This notebook follows a nanobody (VHH) against the late competence development protein ComFB from Pseudomonadota; the target sequence used may be one domain of it. Residues in both chains are numbered sequentially from the first one shown.

Target sequence: MSVLEQIHNHHEGEVVEAIARHLKDHPGFAGDADVLGDIACLALNRLPPRYIRHSVDYAFYRSEQERLETARAIEEAVQYAFAFVTRREPR

Starting binder sequence: QVQLVESGGGLVQAGGSLRLSCAASGRTDGIALMGWFRQAPGKEREFVAVVVWSSGSTDYAHSVKGRFTISRDNAKNTVYLQMNSLKPEDTAVYYCAVFSFSGRSSASGYWGQGTQVTVSS

Structure prediction before any mutation:
Amino acid sequence: MSVLEQIHNHHEGEVVEAIARHLKDHPGFAGDADVLGDIACLALNRLPPRYIRHSVDYAFYRSEQERLETARAIEEAVQYAFAFVTRREPR
Amino acid sequence: QVQLVESGGGLVQAGGSLRLSCAASGRTDGIALMGWFRQAPGKEREFVAVVVWSSGSTDYAHSVKGRFTISRDNAKNTVYLQMNSLKPEDTAVYYCAVFSFSGRSSASGYWGQGTQVTVSS
């Protein structure tokens, strides 16, 4: 298992949490699997890469400023993904 | 790949309660979200409630918050929707949904066939 695969696992959890929080702000959203998948992929692709082998290393070295910046980046990436898909998607 | 079996729907008087269940089977590794959506006659399908599978974090549509509770049983790959203080406006077909996400592949989503909830005045 590569280090890059572990980095993806970390971001996936945070992106999933953000997606869950945004569903209530889109009450007519049909929840089409392809649309939610597009949202997740778009959000993950906008996040900067993080070279983290284990969550312990991430938590140990992350400053408060880095924690806040990461949370902001995830929120912005998910907001972008929802906006992009809803503007683009007549499906 | 993933099969969803819903149960617990039915006819109930306003002010009553129902508990819906949805069991997932098949390829259940990688479940990221499970939740409930509903479609009332003449309306678009709308979000009801969701649980993040790994953390247990929940969220709700504004129209049901405080009345509905989603919960999970990870060992059984089952999600529940406890619906209290039911109103005629809650009348709809309720759909269970599962979403799986991967950082290396596209997401997969699955829907149940739905269970009818009818709330009479």

Everything said here about structure and binding was computed, from predicted structures judged at the binding interface; nothing was measured.

Trial 1 took the starting design as the template, the name used throughout for the best design so far, and made three swaps: S55R/S102N/G109Y. In the template, the binder's Ser55, in CDR2, hydrogen-bonded to the target's Glu17. Ser102, in CDR3, had no lasting contact with the target, and Gly109, also in CDR3, only grazed the target's Ala33. Introduced into this binder, S55R/S102N/G109Y was predicted to be a large setback for binding, so the template was unchanged. The variant's placement on the target could not be predicted with confidence, leaving no new contacts to read. Arg55 and Tyr109 are both much bulkier than what they replaced, which may have disturbed the fit, but the trial cannot say which swap did the harm.

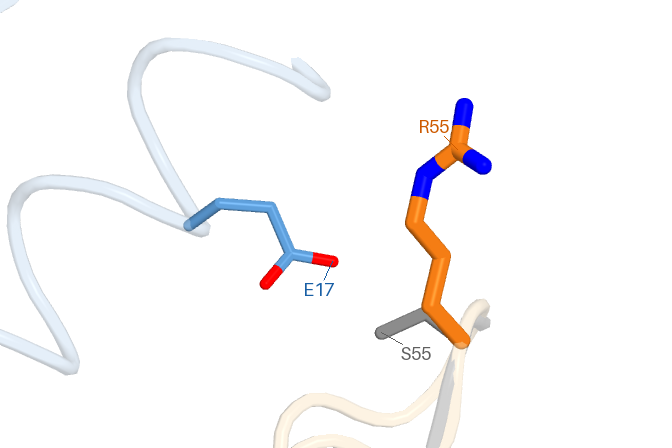
Close-up of S55R, with the variant laid onto the earlier design's pose: the old side chain is gray, the new one orange, and the target's Glu17 blue. These views use one predicted model apiece and draw its polar contacts as dashes; the description keeps to bonds found in a majority of the models.

Trial 2 made one swap, F101H. The binder's Phe101, in CDR3, packed against the target's Val16 and Ala40. The predicted interface with F101H was likely far worse than the template's, and the swap was dropped. No trustworthy arrangement of the variant emerged, so the fate of the contact is unknown. Histidine is aromatic too, but smaller and more polar than phenylalanine, and that probably suited the greasy surface around Val16 and Ala40 poorly.

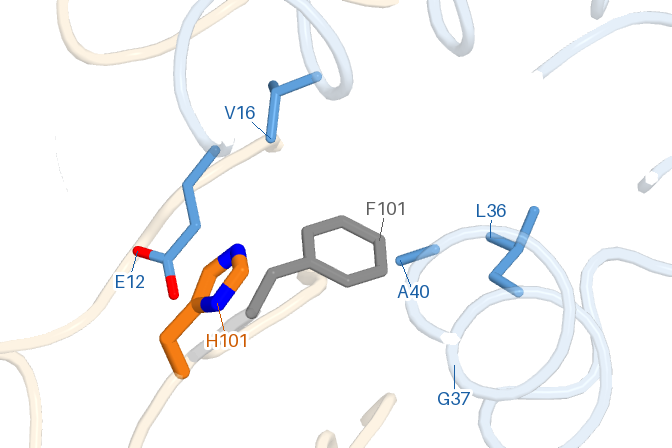
Close-up of F101H, with the variant laid onto the earlier design's pose and the target's Glu12, Val16, Leu36, Gly37 and Ala40 drawn.

Trial 3 tried R104H, further along CDR3. The binder's Arg104 had no lasting contact with the target. Following R104H, this binder was predicted to bind about as strongly as before, and the template was kept. His104 made no lasting contact either, which probably explains why so little changed.

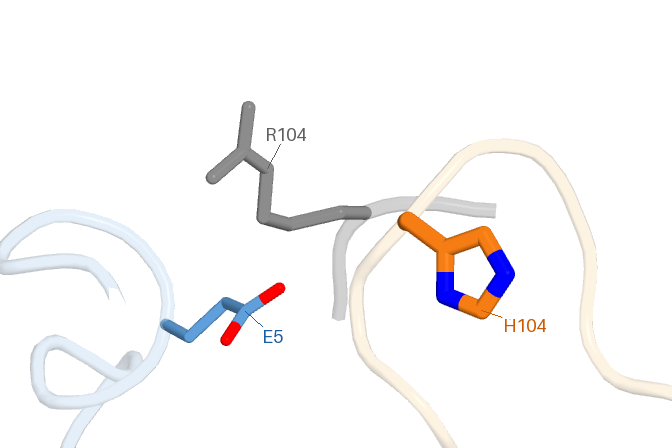
Close-up of R104H, with the target's Glu5 drawn.

Trial 4 combined S57N/F101W/S108N. The binder's Ser57, in CDR2, hydrogen-bonded to the target's Glu17; Phe101 packed on the target's Val16 and Ala40; and Ser108, in CDR3, lightly touched the target's Ala33. Carrying S57N/F101W/S108N, the binder was predicted to bind worse than the template, which therefore stood. The model gave no reliable placement for the three new side chains. All three are larger than the ones they replaced, so crowding is a possible cause, though none of the swaps can be singled out.

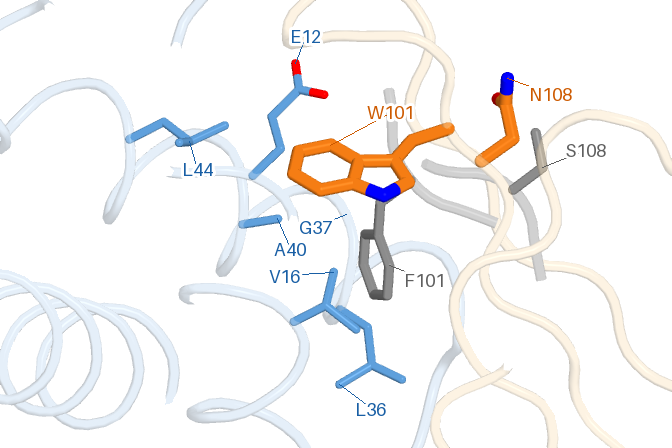
Close-up of F101W and S108N, with the target's Glu12, Val16, Leu36, Gly37, Ala40 and Leu44 drawn.

Trial 5 was a single swap, F99Y. The binder's Phe99, in CDR3, packed on the target's Ala33 and Leu36. Introduce F99Y and what came out was a predicted improvement in binding, so Tyr99 was carried forward in the template. Tyr99 kept both packing contacts, added packing on the target's Gly31, and hydrogen-bonded to that residue's backbone. Nearby, the binder's framework Phe37 now packed on the target's Ala30, while framework Arg45 hydrogen-bonded to the backbone of Ala30 and formed a salt bridge with the target's Asp32. A backbone hydrogen bond between the binder's Phe47 and the target's Pro27 was lost. The likely gain is that tyrosine keeps the aromatic ring while adding a hydroxyl that can hydrogen-bond.

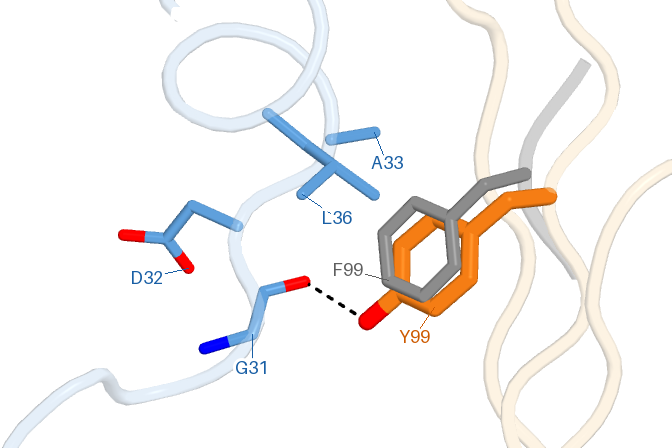
Close-up of F99Y, with the target's Gly31, Asp32, Ala33 and Leu36 drawn.

Trial 6 worked from that template with S55G/S57G/Y99V. The binder's Ser55 and Ser57 each hydrogen-bonded to the target's Glu17, and Tyr99 had the contacts just described. Versus the template, the S55G/S57G/Y99V variant was probably much the weaker binder, and it was not kept. The binder shifted on the target. Neither glycine held a lasting contact, and Val99 packed only on Leu36. The contacts of Phe37 and Arg45 with Ala30 and Asp32 disappeared, although Phe37 now reached the target's Leu36, and Phe101 reached Glu12 and Leu44. Glycine has no side chain to hydrogen-bond with Glu17, a plausible part of the loss, but Y99V changed at the same time.

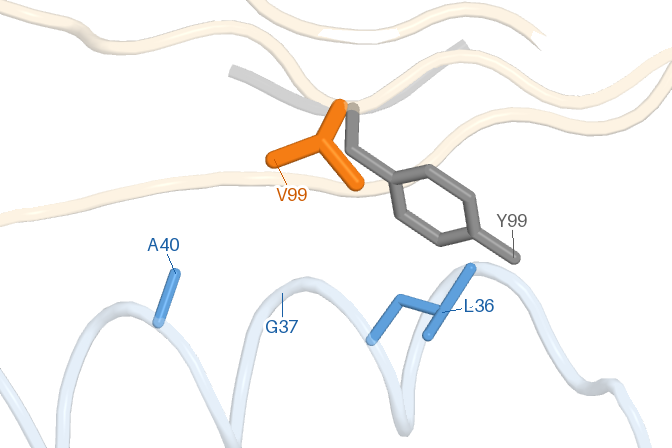
Close-up of Y99V, with the old binder laid onto the new pose and the target's Leu36, Gly37 and Ala40 drawn.

Trial 7 tested V50E alone. The binder's Val50, in CDR2, packed on the target's Ala20 and Leu23. Introduced into this binder, V50E was predicted to be a large setback for binding, and Val50 stayed in the template. The variant had no dependable predicted placement. Val50 sat against greasy side chains, and a negatively charged glutamate was probably a poor partner for them.

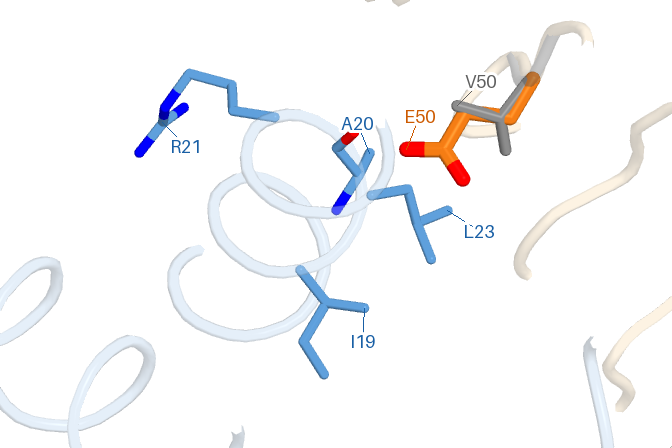
Close-up of V50E, with the variant laid onto the earlier design's pose and the target's Ile19, Ala20, Arg21 and Leu23 drawn.

Trial 8 joined L33D/V52L/D59K. The binder's Leu33, in CDR1, packed on the target's Val16. Val52, in CDR2, packed on Glu17, and Asp59, also in CDR2, packed on the target's Arg21 and Lys24 and formed a salt bridge with Lys24. The predicted interface with L33D/V52L/D59K was likely far worse than the template's, which remained in place. The model could not settle where the new side chains went. D59K would set a positive charge near Lys24 and Arg21, both also positive, so repulsion may have contributed; the other two swaps leave the blame shared.

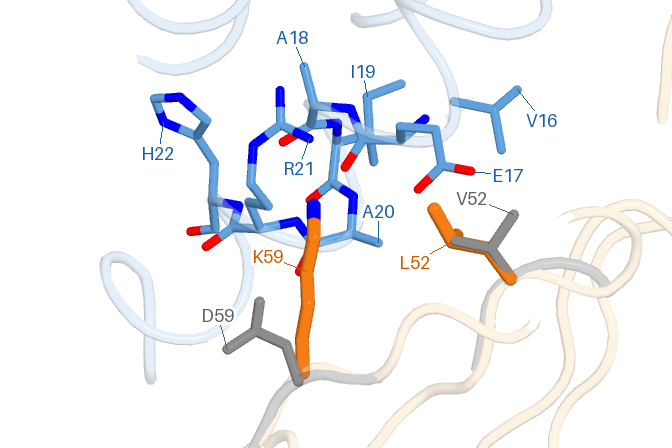
Close-up of V52L and D59K, with the variant laid onto the earlier design's pose and the target's Val16, Glu17, Ala18, Ile19, Ala20, Arg21 and His22 drawn.

Trial 9 changed one CDR3 residue, S100Q. The binder's Ser100 had no lasting contact with the target. Following S100Q, this binder was predicted to bind far more weakly, and the template kept its serine. Gln100 could not be placed with confidence. The contacts do not explain the size of this drop, since the old side chain was not holding on to the target.

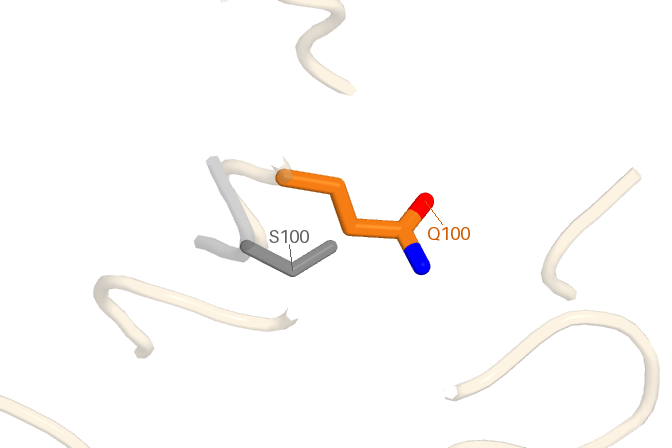
Close-up of S100Q, where no target residue lies near enough to be drawn.

Trial 10 combined V52P/R104L/S108T. The binder's Val52 packed on the target's Glu17, Arg104 lightly touched Ser2 and Glu12, and Ser108 skimmed Ala33. Carrying V52P/R104L/S108T, the binder was predicted to bind far worse than the template, so none of the three was adopted. Again there was no secure picture of the new contacts. Proline restricts the backbone, which may have upset CDR2, but this trial does not separate that from the two CDR3 swaps.

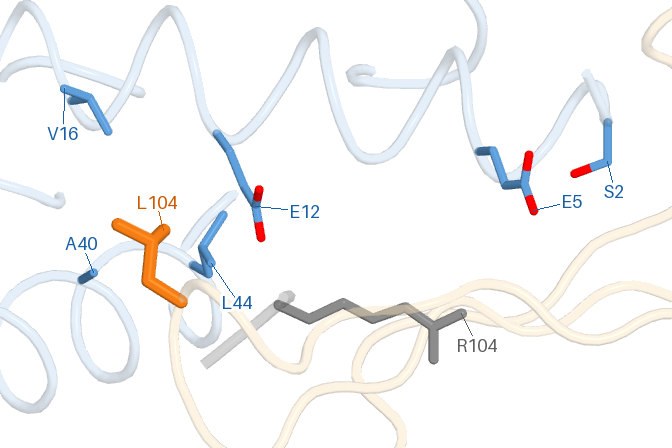
Close-up of R104L, with the target's Ser2, Glu5, Glu12, Val16, Ala40 and Leu44 drawn.

Trial 11 returned to the same CDR3 serine with S108I alone. The binder's Ser108 did little more than brush the target's Ala33. Introduce S108I and what came out was a large predicted decline in binding; the template was unchanged. Ile108 gained no lasting contact of its own. Tyr99 now also packed on the target's Gly37, and Phe101 on Glu12 and Leu44, but Phe37 lost Ala30, and Arg45 lost both its hydrogen bond to the Ala30 backbone and its salt bridge with Asp32. Isoleucine is much bulkier than serine, and making room for it may have cost those framework contacts.

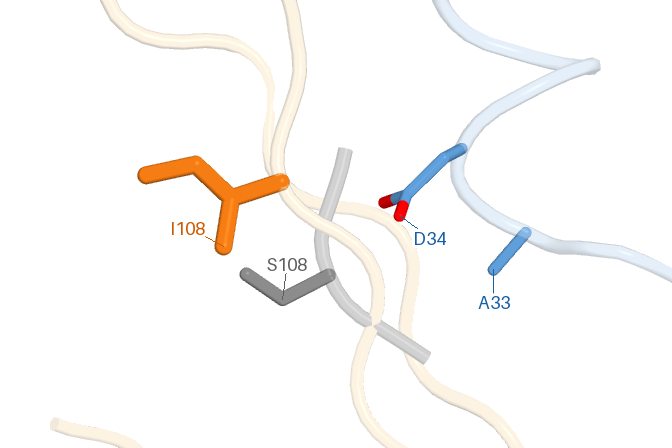
Close-up of S108I, with the target's Ala33 and Asp34 drawn.

Trial 12 made three swaps, D29S/S54I/Y99L. The binder's Asp29, in CDR1, and Ser54, in CDR2, had no lasting contact with the target. Tyr99 packed on the target's Gly31, Ala33 and Leu36 and hydrogen-bonded to the Gly31 backbone. Versus the template, the D29S/S54I/Y99L variant was probably the stronger binder, and all three swaps were carried forward. The pose shifted, and Leu99 packed on Leu36 and Ala40. The binder's Glu44 now packed on the target's Gly28, and Arg45 formed a backbone hydrogen bond with Phe29 and a side-chain one to the Gly31 backbone. Phe37 lost its packing on Ala30 and Gly31, and Arg45 its hydrogen bond to Ala30. Leucine suits the greasy pair Leu36 and Ala40, a likely help, but the credit cannot be divided; Ser29 and Ile54 still touched nothing lastingly.

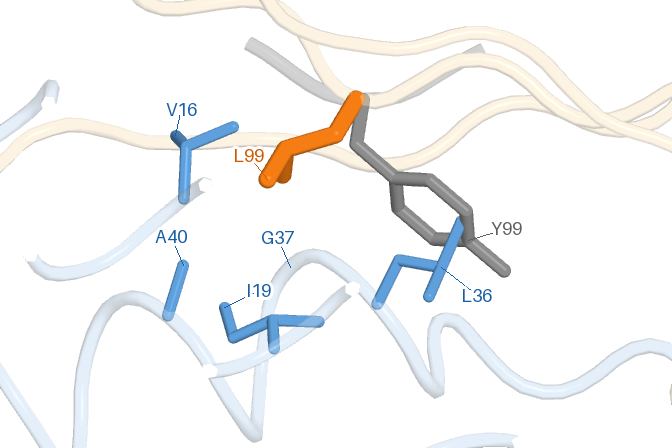
Close-up of Y99L, with the old binder laid onto the new pose and the target's Val16, Ile19, Leu36, Gly37 and Ala40 drawn.

Trial 13 trimmed that new side chain with L99V. The binder's Leu99 packed on the target's Leu36 and Ala40. Introduced into this binder, L99V was predicted to be a large setback for binding, and Leu99 stayed. Val99 kept Leu36 but lost Ala40. Elsewhere, Phe37 gained packing on Leu36, Ser105 a hydrogen bond to the target's Asn9, and Trp111 packing on Ala33, while Glu44 lost Gly28 and Arg45 lost its packing on Gly31. Valine is shorter than leucine and probably filled this spot less well.

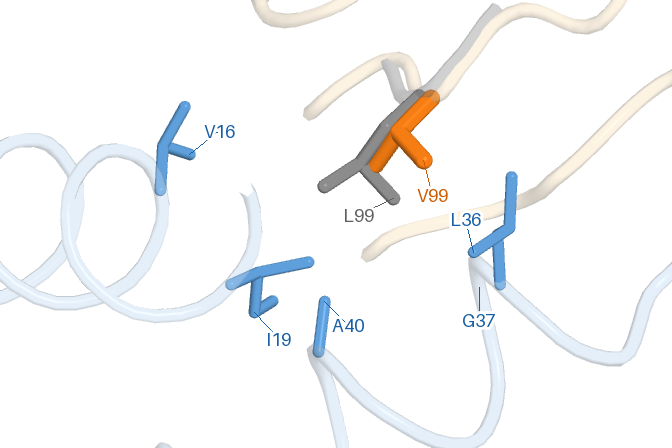
Close-up of L99V, with the target's Val16, Ile19, Leu36, Gly37 and Ala40 drawn.

Trial 14 combined S55V/F101N/G103H. The binder's Ser55 hydrogen-bonded to the target's Glu17; Phe101 now packed on Glu12, Val16 and Leu44; and Gly103, in CDR3, made slight contact with Glu12. The predicted interface with S55V/F101N/G103H was likely far worse than the template's, and the swaps were discarded. The new side chains had no credible predicted positions. Asparagine is polar and lacks phenylalanine's ring, so packing on Val16 and Leu44 probably suffered, though the companions may have mattered as well.

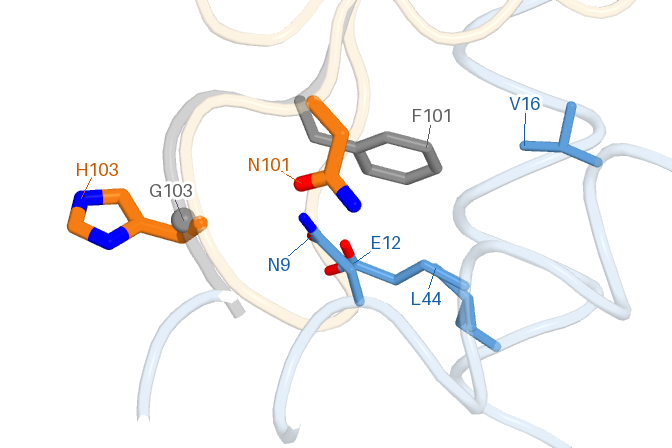
Close-up of F101N and G103H, with the variant laid onto the earlier design's pose and the target's Asn9, Glu12, Val16 and Leu44 drawn.

Trial 15 put together S55D/D59G/G109A. The binder's Ser55 hydrogen-bonded to the target's Glu17, Asp59 held Lys24 through packing and a salt bridge, and Gly109 made a hydrogen bond to Asp34 through its own backbone. Following S55D/D59G/G109A, this binder was predicted to bind far more weakly, and the template stood. Its contacts could not be modelled reliably. Asp55 would bring a negative charge towards Glu17, also negative, a possible source of trouble, but the three effects cannot be untangled.

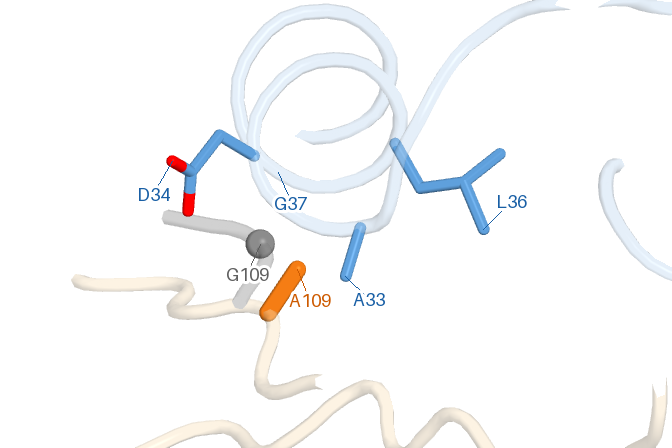
Close-up of G109A, with the target's Ala33, Asp34, Leu36 and Gly37 drawn.

Trial 16 isolated a gentler change at the same CDR2 position, S55T. The binder's Ser55 hydrogen-bonded to the target's Glu17. Carrying S55T, the binder was predicted to bind about like the template, which was retained. Thr55 still hydrogen-bonded to Glu17. Threonine has a hydroxyl just as serine does, and that is the probable reason the swap was tolerated.

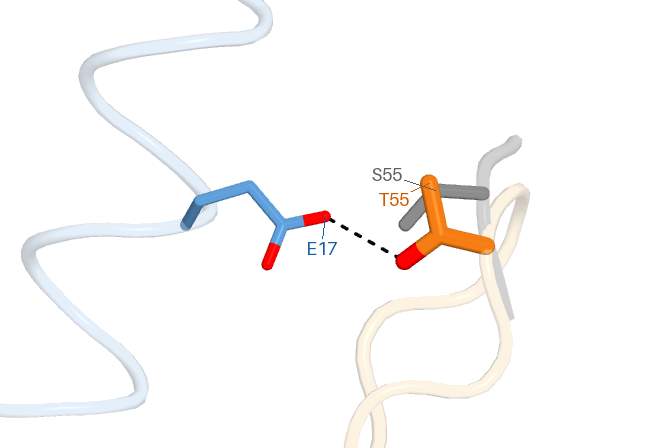
Close-up of S55T, with the target's Glu17 drawn.

Trial 17 joined L33Y/D59N/G109H. The binder's Leu33 packed on the target's Val16, Asp59 packed on and formed a salt bridge with Lys24, and the backbone of Gly109 hydrogen-bonded to Asp34. Introduce L33Y/D59N/G109H and what came out was a large predicted decline in binding, so the template did not change. No firm placement was available for the new residues. Asparagine is uncharged and cannot form a salt bridge with Lys24, which may be part of the loss; the shares of Tyr33 and His109 remain unknown.

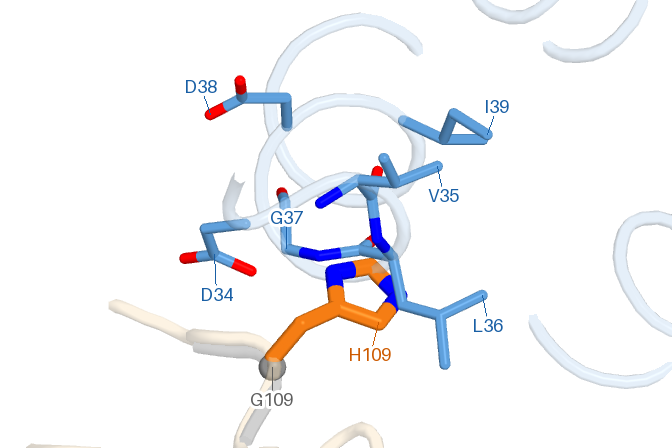
Close-up of G109H, with the variant laid onto the earlier design's pose and the target's Asp34, Val35, Leu36, Gly37, Asp38 and Ile39 drawn.

Trial 18 combined L33E/S57R/L99A. The binder's Leu33 packed on the target's Val16, Ser57 hydrogen-bonded to Glu17, and Leu99 packed on Leu36 and Ala40. Versus the template, the L33E/S57R/L99A variant was probably much the weaker binder, and it was set aside. How it would sit on the target stayed unclear. Alanine is far smaller than leucine and would leave less to pack on Leu36 and Ala40, a plausible contributor alongside two other swaps that both introduced charge.

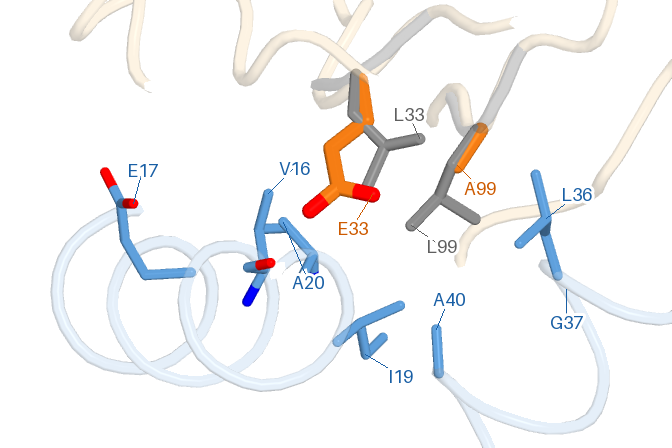
Close-up of L33E and L99A, with the variant laid onto the earlier design's pose and the target's Val16, Glu17, Ile19, Ala20, Leu36, Gly37 and Ala40 drawn.

Trial 19 changed only the CDR1 residue, L33F. The binder's Leu33 packed on the target's Val16. Introduced into this binder, L33F was predicted to be a roughly neutral change for binding, and the template kept its leucine. Phe33 packed on the target's Ile19 and Leu36 instead of Val16, and Phe37 also packed on Leu36. Phenylalanine is greasy like leucine, so one set of nonpolar contacts probably stood in for another.

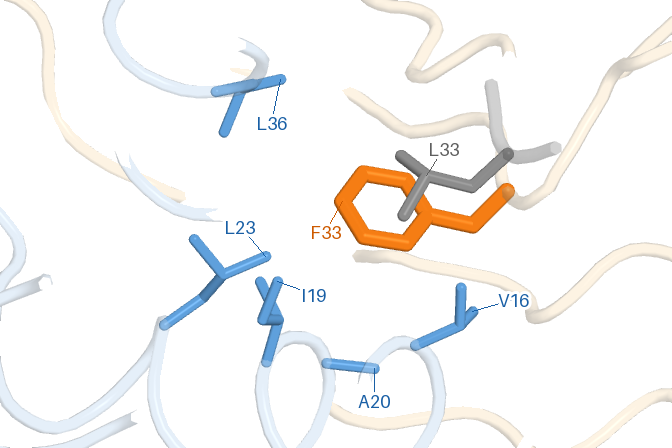
Close-up of L33F, with the target's Val16, Ile19, Ala20, Leu23 and Leu36 drawn.

The best design overall was the template formed in trial 12. It differs from the start by D29S/S54I/F99L and was predicted to bind far better, with moderate confidence in the modelled interface.

Final binder sequence: QVQLVESGGGLVQAGGSLRLSCAASGRTSGIALMGWFRQAPGKEREFVAVVVWISGSTDYAHSVKGRFTISRDNAKNTVYLQMNSLKPEDTAVYYCAVLSFSGRSSASGYWGQGTQVTVSS

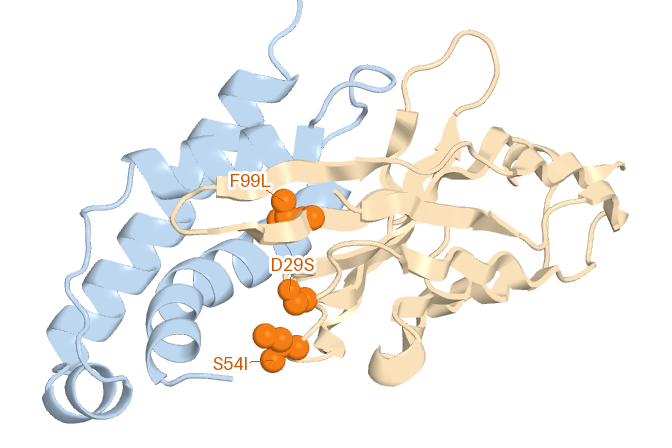
The whole final complex, with the target pale blue, the binder pale orange, and the side chains that differ from the start shown as orange spheres.

What the predictions favor for this target is a greasy centre with polar anchors beside it. At position 101 they favor phenylalanine, packed on the target's Glu12, Val16 and Leu44: histidine alone was costly, and tryptophan and asparagine fared badly in company. At position 99, tyrosine improved on phenylalanine, and leucine then came in with a further gain, shared with two other swaps. Shortening that leucine to valine was clearly unfavorable. Position 50 calls for a small greasy side chain against Ala20 and Leu23, not an acid. Position 33 accepts leucine or phenylalanine; aspartate, glutamate and tyrosine appeared only in failed combinations.

Around that centre, position 55 favors a hydroxyl, from serine or threonine, for the target's Glu17. Ser57 contacts the same glutamate and is best kept, though its replacements were never tested alone. Asp59 matches the positive charge of Lys24; lysine, glycine and asparagine there all failed, always alongside other swaps. In the framework, Glu44, Arg45 and Phe37 contact the target's loop around Gly28 to Gly31, and their contacts often changed when CDR3 did.

The predictions advise against enlarging Ser100 or Ser108, even though neither holds the target firmly: glutamine at 100 and isoleucine at 108 were each costly alone. Gly109, whose backbone meets Asp34, is also safer left alone, although every swap there came with others. Position 104 is more forgiving, at least of histidine. The main things to avoid are charge in the greasy centre, a shortened side chain at 99, and extra bulk in CDR3 where the fit is already close.